Substitutions in a nanobody designed against an Allacma fusca protein

The target is the NADPH-dependent FMN reductase-like domain-containing protein of Allacma fusca.

Target sequence: MATPNKLKIVVFYGSTRTGRLVERVGAFVKKVLVDKGLEPLIFDPEEMNFEMLKCALHFYPNRDDAPQWLKDADAVIRDADGFLVVSTEYNSSIPPALSNMLDHFPPASFRHRPVGILTYAKGYWGGIRAGVVLKPFLSDFGLVTIPANCPIPTAGEVFDAAGNCKEERIAKRVERLVNELRWYSAALKSYRSIETLPPPPMNALA

Starting nanobody, numbered sequentially along the chain: QVQLVESGGGLVQVGGSLRLSCVVSGSASIISDNGWYRQAPGKRREMVADIDRSDVLYYAGSVKGRFTISRDNAKKTSYLQMNNVKPEDTGVYYCRLQKRLFYWGQGTQVTVSS

Folding the sequences together gives this model.
């Protein structure tokens, strides 16, 4: 038996705007994930160039006809032990790049894994309203949202271009989120090896 | 079409050094997220080192202080400098490039002997 493998965490970025802060916030988050012994895999909608959704992977009549990049991305999702959303807030809600990216994939690819929610904003609310909206959205993919909250206010001042965090309180907040995500990821991974997963919902959208 | 070709593997003595190279060909650049992974027999592939598009460096705890990732964008080449190697560093080392797709090389064997 191999030594315990690192838990794989797929991280979803939520913005494609010019000058987006997710590059700074994401770099810090990636450092924390690596420092905690996790294996982050970044899904950046700008770099992966997710076009406006026309056909989600699970709606191709023959999966072989879906684009290879989409099938490869889905395979990464199915192999993940946990997920982390790193998102700003657009009009108190989920940014379009994030929802469009996630909607490409079947909920079955996410089911029974935990997801952490980190939100950020230039303002003092830290994207917390988007965080509230994200919970039911992510649950509809069969993800288990973890209890820890991680809103980050004034993110443009808190993080530098190299992903260093200037505020100890914020750094500890991110570390707490990651520690909890690690715990749930390990727990659910362990239990999936013991017991058969509950059957999926009857309709294809679940 | 993007291809990644690793080289520089081989036999190395415990405590020795080895430098791996990964050349990217085709239409891609090395600027995107680039990393080195390894797989020992009977184990899953694990991350060793990574450099993101902003040149931020990431290392697995088992190699921190001993291995260094770097890249030369003009040569489209990623490097993994392995110093003070240990028996547990034995395995097949894979280069990875993330763009829209996740691209992997075919791997290069590193064997650490006493």
């Amino acid at each position: 038996m191999a030594t315990p493998n690192k838990l794989k965490i797929v991280v979803f970025y939520g913005s494609t705007r010019t000058g987006r802060l997710v590059e700074r916030v994401g770099a810090f988050v990636k450092k924390v994930l690596v420092d905690k012994g996790l294996e982050p895999l970044i899904f950046d909608p700008e770099e992966m160039n997710f076009e406006m959704l026309k056909c989600a992977l699970h709606f191709y009549p023959n999966r072989d006809d879906a684009p290879q990049w989409l099938k490869d991305a889905d395979a990464v999702i199915r192999d993940a032990d946990g997920f982390l959303v790193v998102s700003t807030e657009y009009n108190s809600s989920i940014p379009p790049a994030l929802s469009n990216m996630l909607d490409h994939f079947p909920p079955a690819s996410f089911r029974h894994r935990p997801v952490g929610i980190l939100t950020y904003a230039k303002g003092y609310w830290g994207g917390i309203r988007a965080g509230v909206v994200l919970k039911p959205f992510l649950s509809d993919f069969g993800l288990v949202t973890i209890p820890a909250n991680c809103p980050i206010p004034t993110a443009g001042e808190v993080f530098d271009a190299a992903g260093n965090c200037k505020e100890e309180r914020i750094a500890k907040r991110v570390e707490r989120l990651v520690n909890e995500l690690r715990w749930y990821s390990a727990a659910l991974k362990s239990y999936r090896s013991i017991e058969t997963l509950p059957p999926p919902p009857m309709n294809a959208l679940a | 079409q993007v291809q990644l070709v690793e080289s520089g593997g081989g036999l190395v003595q415990v405590g020795g050094s080895l430098r791996l190279s990964c050349v990217v060909s085709g239409s891609a650049s090395i600027i995107s997220d680039n990393g080195w992974y390894r797989q020992a027999p009977g184990k899953r592939r694990e991350m060793v080192a990574d450099i993101d598009r902003s040149d931020v460096l990431y290392y697995a705890g088992s190699v921190k202080g001993r291995f260094t990732i770097s890249r030369d964008n003009a040569k489209k080449t990623s490097y993994l400098q392995m110093n003070n190697v240990k028996p547990e560093d034995t395995g097949v080392y894979y280069c990875r490039l993330q763009k829209r797709l996740f691209y992997w090389g075919q791997g290069t064997q590193v064997t650490v002997s006493s």

None of these binders has been made or assayed, so every structure and every effect on binding is a prediction.

The first candidate applies Y58D+R100E+L101R to the starting nanobody, which serves as the template. Y58 in CDR2 lies against target K30 and K31. In CDR3, R100 hydrogen-bonds to the backbone of target M48 and N49 and rests on M48 and W69, while L101 also touches W69. The predicted ranking is essentially unchanged, and the template stays. D58 forms a salt bridge with target K6 and meets V34, E100 retains only the M48 contact, and R101 still lies on W69. New interactions, including a salt bridge from binder D52 to target K30, may offset those lost.

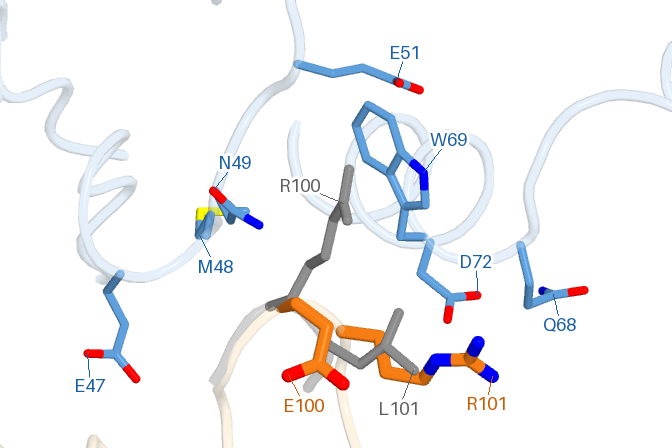
R100E and L101R beside target M48, N49 and W69, with old side chains in gray, new ones in orange and target residues in blue. Each close-up shows one of several predicted models, with close polar atoms joined by dashes; only those that persist from model to model count as bonds in the text.

The next candidate carries R100I+F102I. It replaces the same arginine along with CDR3 residue F102, which sits against target F43, M48 and V76. The model predicts a large loss and cannot place the nanobody reliably. Isoleucine lacks both the hydrogen-bonding group of arginine and the broad face of phenylalanine, and either difference could be responsible.

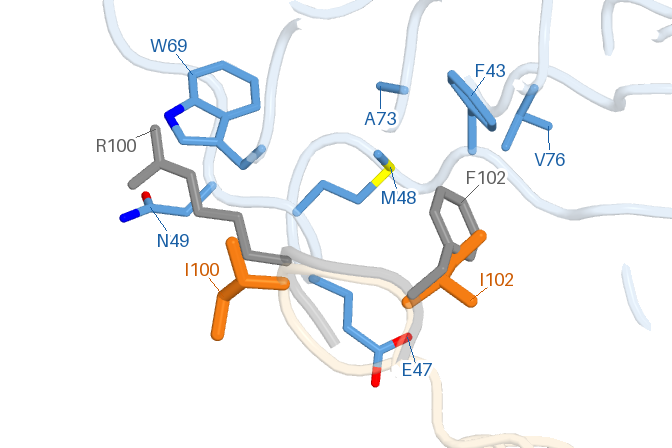
R100I and F102I near target F43, M48, W69 and V76, with the two designs superimposed.

R53K+L101P alters two loops. R53 in CDR2 pairs with target E47 but lies near the similarly charged R20, and L101 contacts target W69. This candidate is much more likely to bind, by the model, and becomes the template. K53 forms salt bridges with both E23 and E47, although R20 remains close. P101 settles against target F43, D72 and A73, while binder F102 trades F43 and M48 for L41. The additional charge pairing and the rearranged CDR3 packing are both plausible causes, and the result does not separate them.

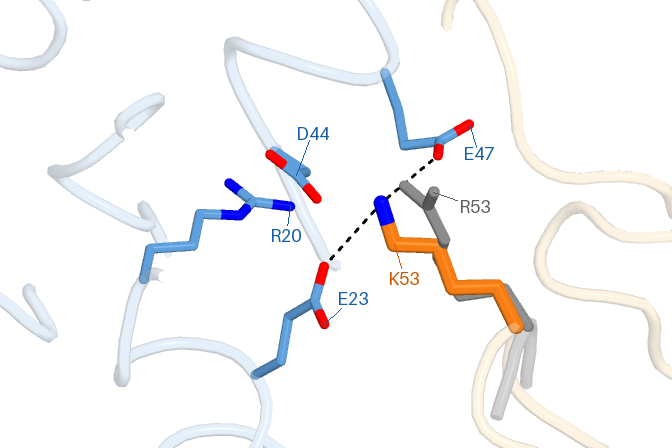
R53K among target R20, E23, D44 and E47.

K53S+S54A+P101M revisits both sites. K53 bridges target E23 and E47, its neighbor S54 only grazes E23, and P101 lies on target F43, D72 and A73. The candidate ranks far lower, with no dependable model of the complex. Serine cannot supply a positive charge to the glutamates, which may matter, though a flexible methionine in place of proline could also unsettle CDR3.

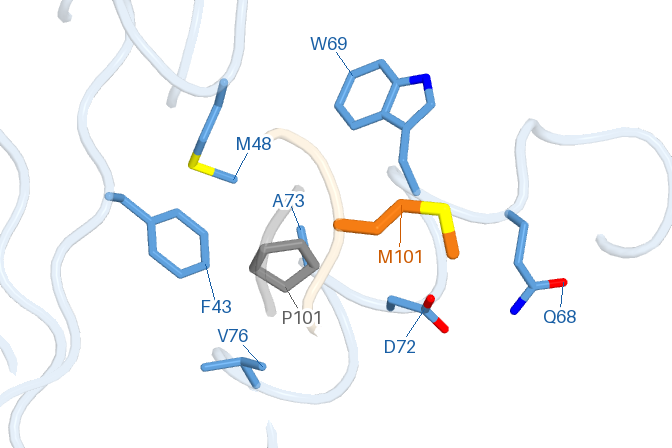
P101M near target F43, W69, D72 and A73.

In D33G+R100M, CDR1 residue D33 has only marginal contact with target K30, whereas R100 retains its backbone hydrogen bonds and its packing on target M48 and W69. The pair is expected to hurt considerably, and the binding orientation becomes uncertain. Methionine preserves much of arginine's length without its polar tip. Glycine may also loosen CDR1, so the loss cannot be assigned to position 100 alone.

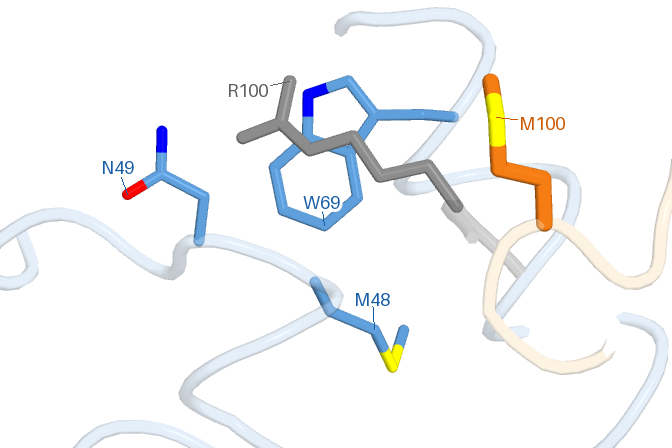
R100M near target M48, N49 and W69, with the two designs superimposed.

V56I+P101H changes a CDR2 valine that touches A162 in a target loop, and the proline lying against target F43, D72 and A73. The result is a predicted gain, and both substitutions enter the template. I56 keeps the A162 contact, and H101 rests on target W69. Binder R100 acquires a salt bridge with target E51, and framework residue M47 gains packing and a backbone hydrogen bond with target E39. Histidine's flat ring may suit the tryptophan, but the benefit could equally come from the larger side chain at 56 or these indirect adjustments.

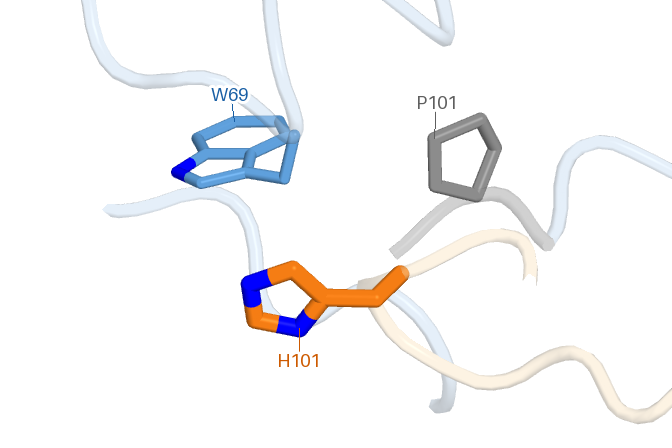
P101H beside target W69, with the two designs superimposed.

A28I+I31N+D52N involves two CDR1 residues and one in CDR2, none of which is in stable contact with the target. The candidate ranks higher and is adopted as the template. I28 and N31 still make no lasting contact, and N52 only brushes target A27. Binder Y58, however, now hydrogen-bonds to the A27 backbone and reaches V34 on the same helix. The substituted residues' own contacts do not explain the predicted gain, which may reflect a change in how the loops sit.

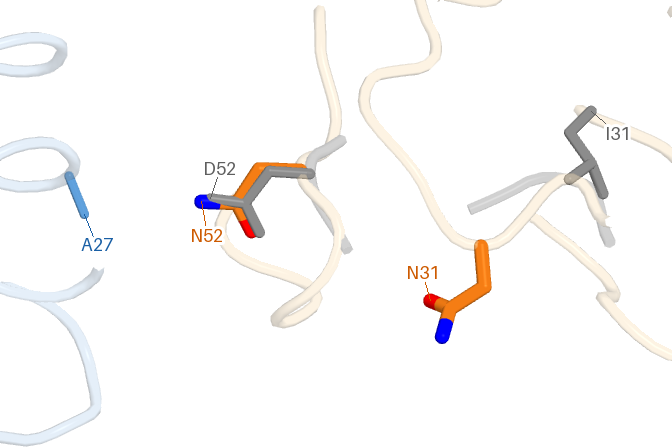
D52N and I31N with target A27.

N52S+I56A+F102Y follows. N52 is at the edge of target A27, and I56 touches A162. F102 by now occupies a largely nonpolar patch made of target L41, F43, M48, D72, A73 and V76. By the model, this candidate is far less likely to bind, and no trustworthy complex emerges. Alanine may be too short to reach A162, and tyrosine brings a hydroxyl to a patch that may not accommodate it.

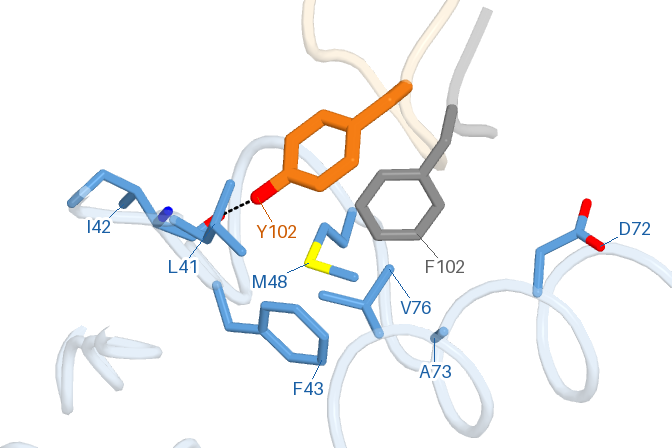
F102Y among target L41, F43, M48, A73 and V76.

K53T+Y58N stays within CDR2. K53 pairs with target E23 and E47, while Y58 bonds to the A27 backbone and lies across K30, K31 and V34. A large loss is predicted. T53 hydrogen-bonds to E23 and touches E47 but can form no salt bridge. N58 keeps the tyrosine's contacts except V34, and the framework loses its links from M47 to target E39 and from K64 to target D35. Since Y58D was tolerated in the first candidate, the missing charge at 53 is the more tempting explanation, though an unproven one.

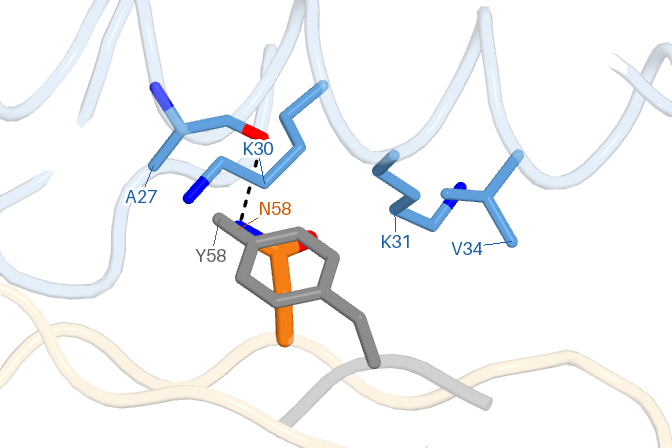
Y58N beside target A27, K30, K31 and V34.

K53R+H101F+F102Y replaces the lysine between target E23 and E47, the histidine on W69 and the phenylalanine in the nonpolar patch. The candidate ranks far below the template, and the nanobody shifts on the target. R53 pairs with E46 and E47 rather than E23, and F101 touches D72 instead of W69. Y102 keeps L41 and hydrogen-bonds to the I42 backbone, but leaves the rest of the patch. Framework residue R44 also loses its salt bridge to target D79. Chemically conservative substitutions can thus accompany a substantial rearrangement, here perhaps because the tyrosine hydroxyl needs a polar partner.

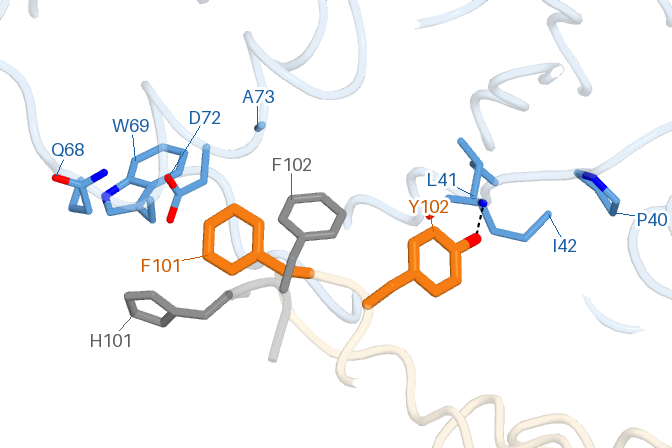
F102Y and H101F near target L41, I42, W69 and D72.

With K53Y+Y58M, the residues replaced are again the lysine bridging target E23 and E47 and the tyrosine spanning A27, K30, K31 and V34. The combination is expected to hurt badly, and the model finds no convincing arrangement. A bulky, neutral ring is probably a poor match for the glutamates, and methionine cannot reproduce the hydrogen bond from the tyrosine hydroxyl.

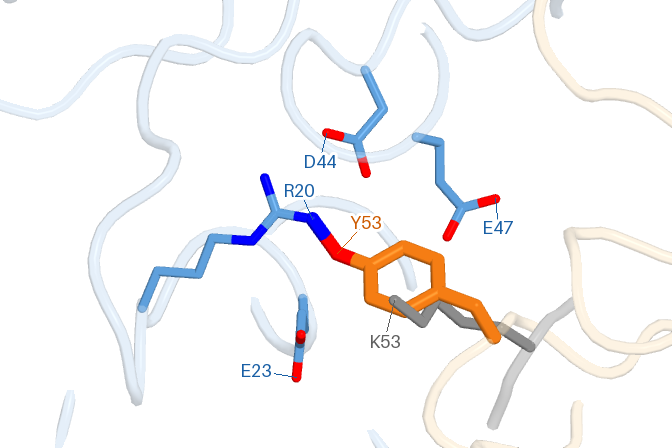
K53Y among target R20, E23, D44 and E47.

N52S+I56P+Y59K changes three CDR2 residues. N52 and Y59 only skim target A27 and V34, respectively, and I56 rests on A162. The predicted loss is large. S52 lies against A27, but neither P56 nor K59 holds a contact, and binder Y58 gives up its hydrogen bond to A27. Proline may distort the loop as well as forfeiting A162. A new salt bridge from binder D33 to target K30 is evidently not enough to compensate.

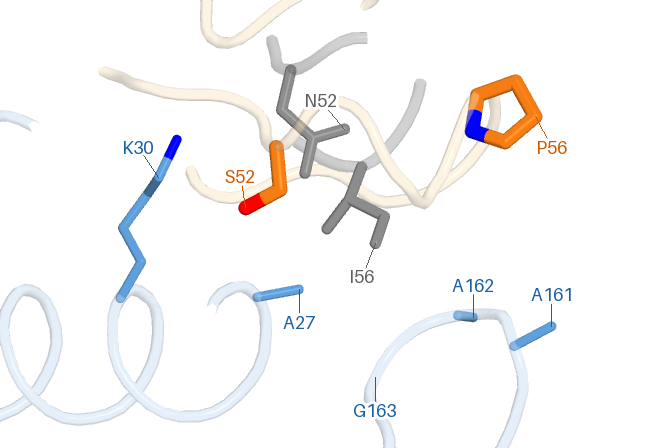
N52S and I56P near target A27, K30 and A162.

In I56M+R100N, the isoleucine is the one touching target A162. The arginine bonds to the backbone of target M48 and N49, packs against both and W69, and pairs with E51. This candidate is much less likely to bind, by the model. M56 makes only glancing contact with target A162, G163 and N164, and N100 is left with a main-chain hydrogen bond to target E47. Asparagine appears too short to take over the arginine's role, although the looser fit at 56 may contribute.

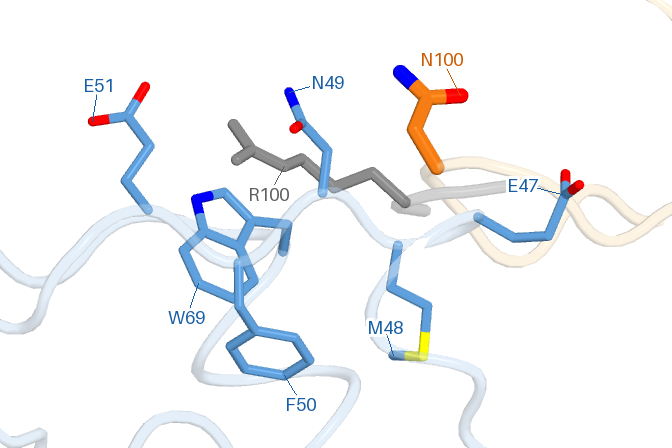
R100N near target E47, M48, N49, E51 and W69.

D50S+F102Y alters a CDR2 aspartate that forms a salt bridge with target K30, together with the phenylalanine in the patch around F43 and V76. It ranks much lower, and the nanobody is displaced. S50 keeps a hydrogen bond to K30, and binder D33 takes up the salt bridge. Y102 again retains L41 and bonds to the I42 backbone, while binder R44 again parts from target D79. The recurrence of this pattern with different accompanying substitutions implicates the tyrosine, although F102Y is never examined alone.

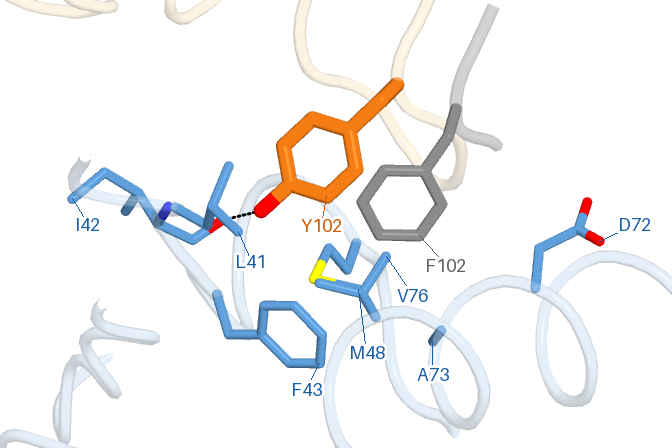
F102Y beside target L41, I42, F43 and V76.

R100E+F102Y changes the arginine spanning target M48, N49, W69 and E51, and the same phenylalanine. The model predicts a severe loss and leaves the complex unresolved. Glutamate would put a negative charge near E51. However, R100E was tolerated in the first candidate, where F102 was intact and the template had no E51 salt bridge, so its cost may depend on context or the tyrosine may dominate.

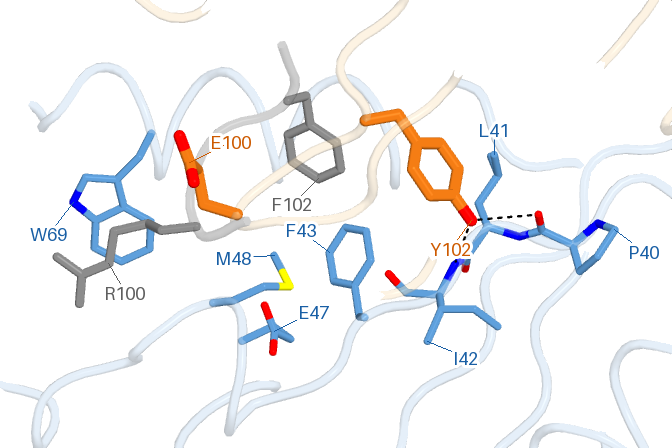
F102Y and R100E near target L41, F43, M48 and W69.

I56L+R100L+F102L places leucine at the residues facing target A162, the M48 to E51 segment and the nonpolar patch. The candidate ranks far lower, with no reliable placement on the target. Leucine branches differently from isoleucine, lacks arginine's charge and covers less area than phenylalanine, suggesting that hydrophobicity alone is insufficient across these sites.

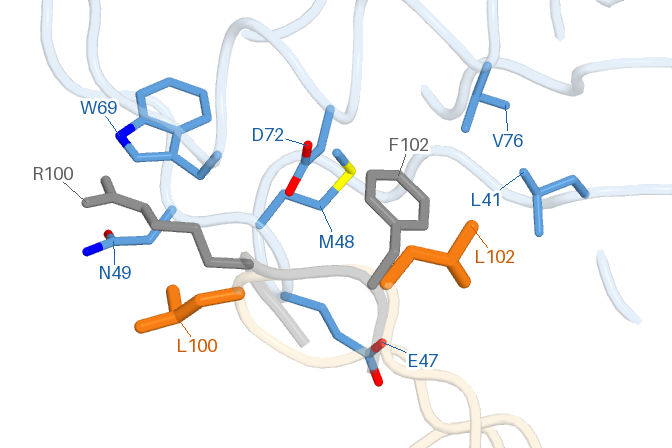
R100L and F102L near target L41, M48, W69 and V76.

The best design is therefore the template carrying A28I+I31N+D52N+R53K+V56I+L101H. It has a confidently modelled interface and is predicted to be far more likely to bind than the starting nanobody.

Its sequence is: QVQLVESGGGLVQVGGSLRLSCVVSGSISINSDNGWYRQAPGKRREMVADINKSDILYYAGSVKGRFTISRDNAKKTSYLQMNNVKPEDTGVYYCRLQKRHFYWGQGTQVTVSS

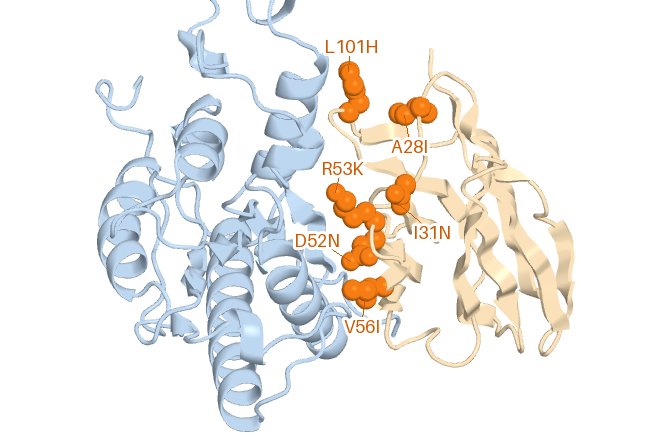
The whole final complex, with the target in pale blue, the binder in pale orange and the side chains that differ from the start as orange spheres.

For this target, the predictions favor a CDR3 with phenylalanine at 102 in the patch around L41, F43, M48 and V76, and a long, positive arginine at 100 reaching the M48 and N49 backbone and E51. Position 101 is more accommodating, with histidine against W69 in the best design and proline also part of a gain. Binder Q98 adds a hydrogen bond to the target I42 backbone.

In CDR2, the favored residues are lysine at 53 between target E23 and E47, aspartate at 50 opposite K30, and isoleucine at 56 against A162. Tyrosine at 58 covers the target helix from A27 to V34, though it is not always indispensable. The framework supports these loops, with R44, M47 and K64 engaging target D79, E39 and D35, respectively.

The predictions argue against replacing F102, even with tyrosine, against uncharged residues at 53 or 100, and against alanine, proline, methionine or leucine at 56. Because every candidate combines substitutions, these preferences are inferences from the combinations rather than established effects of single residues.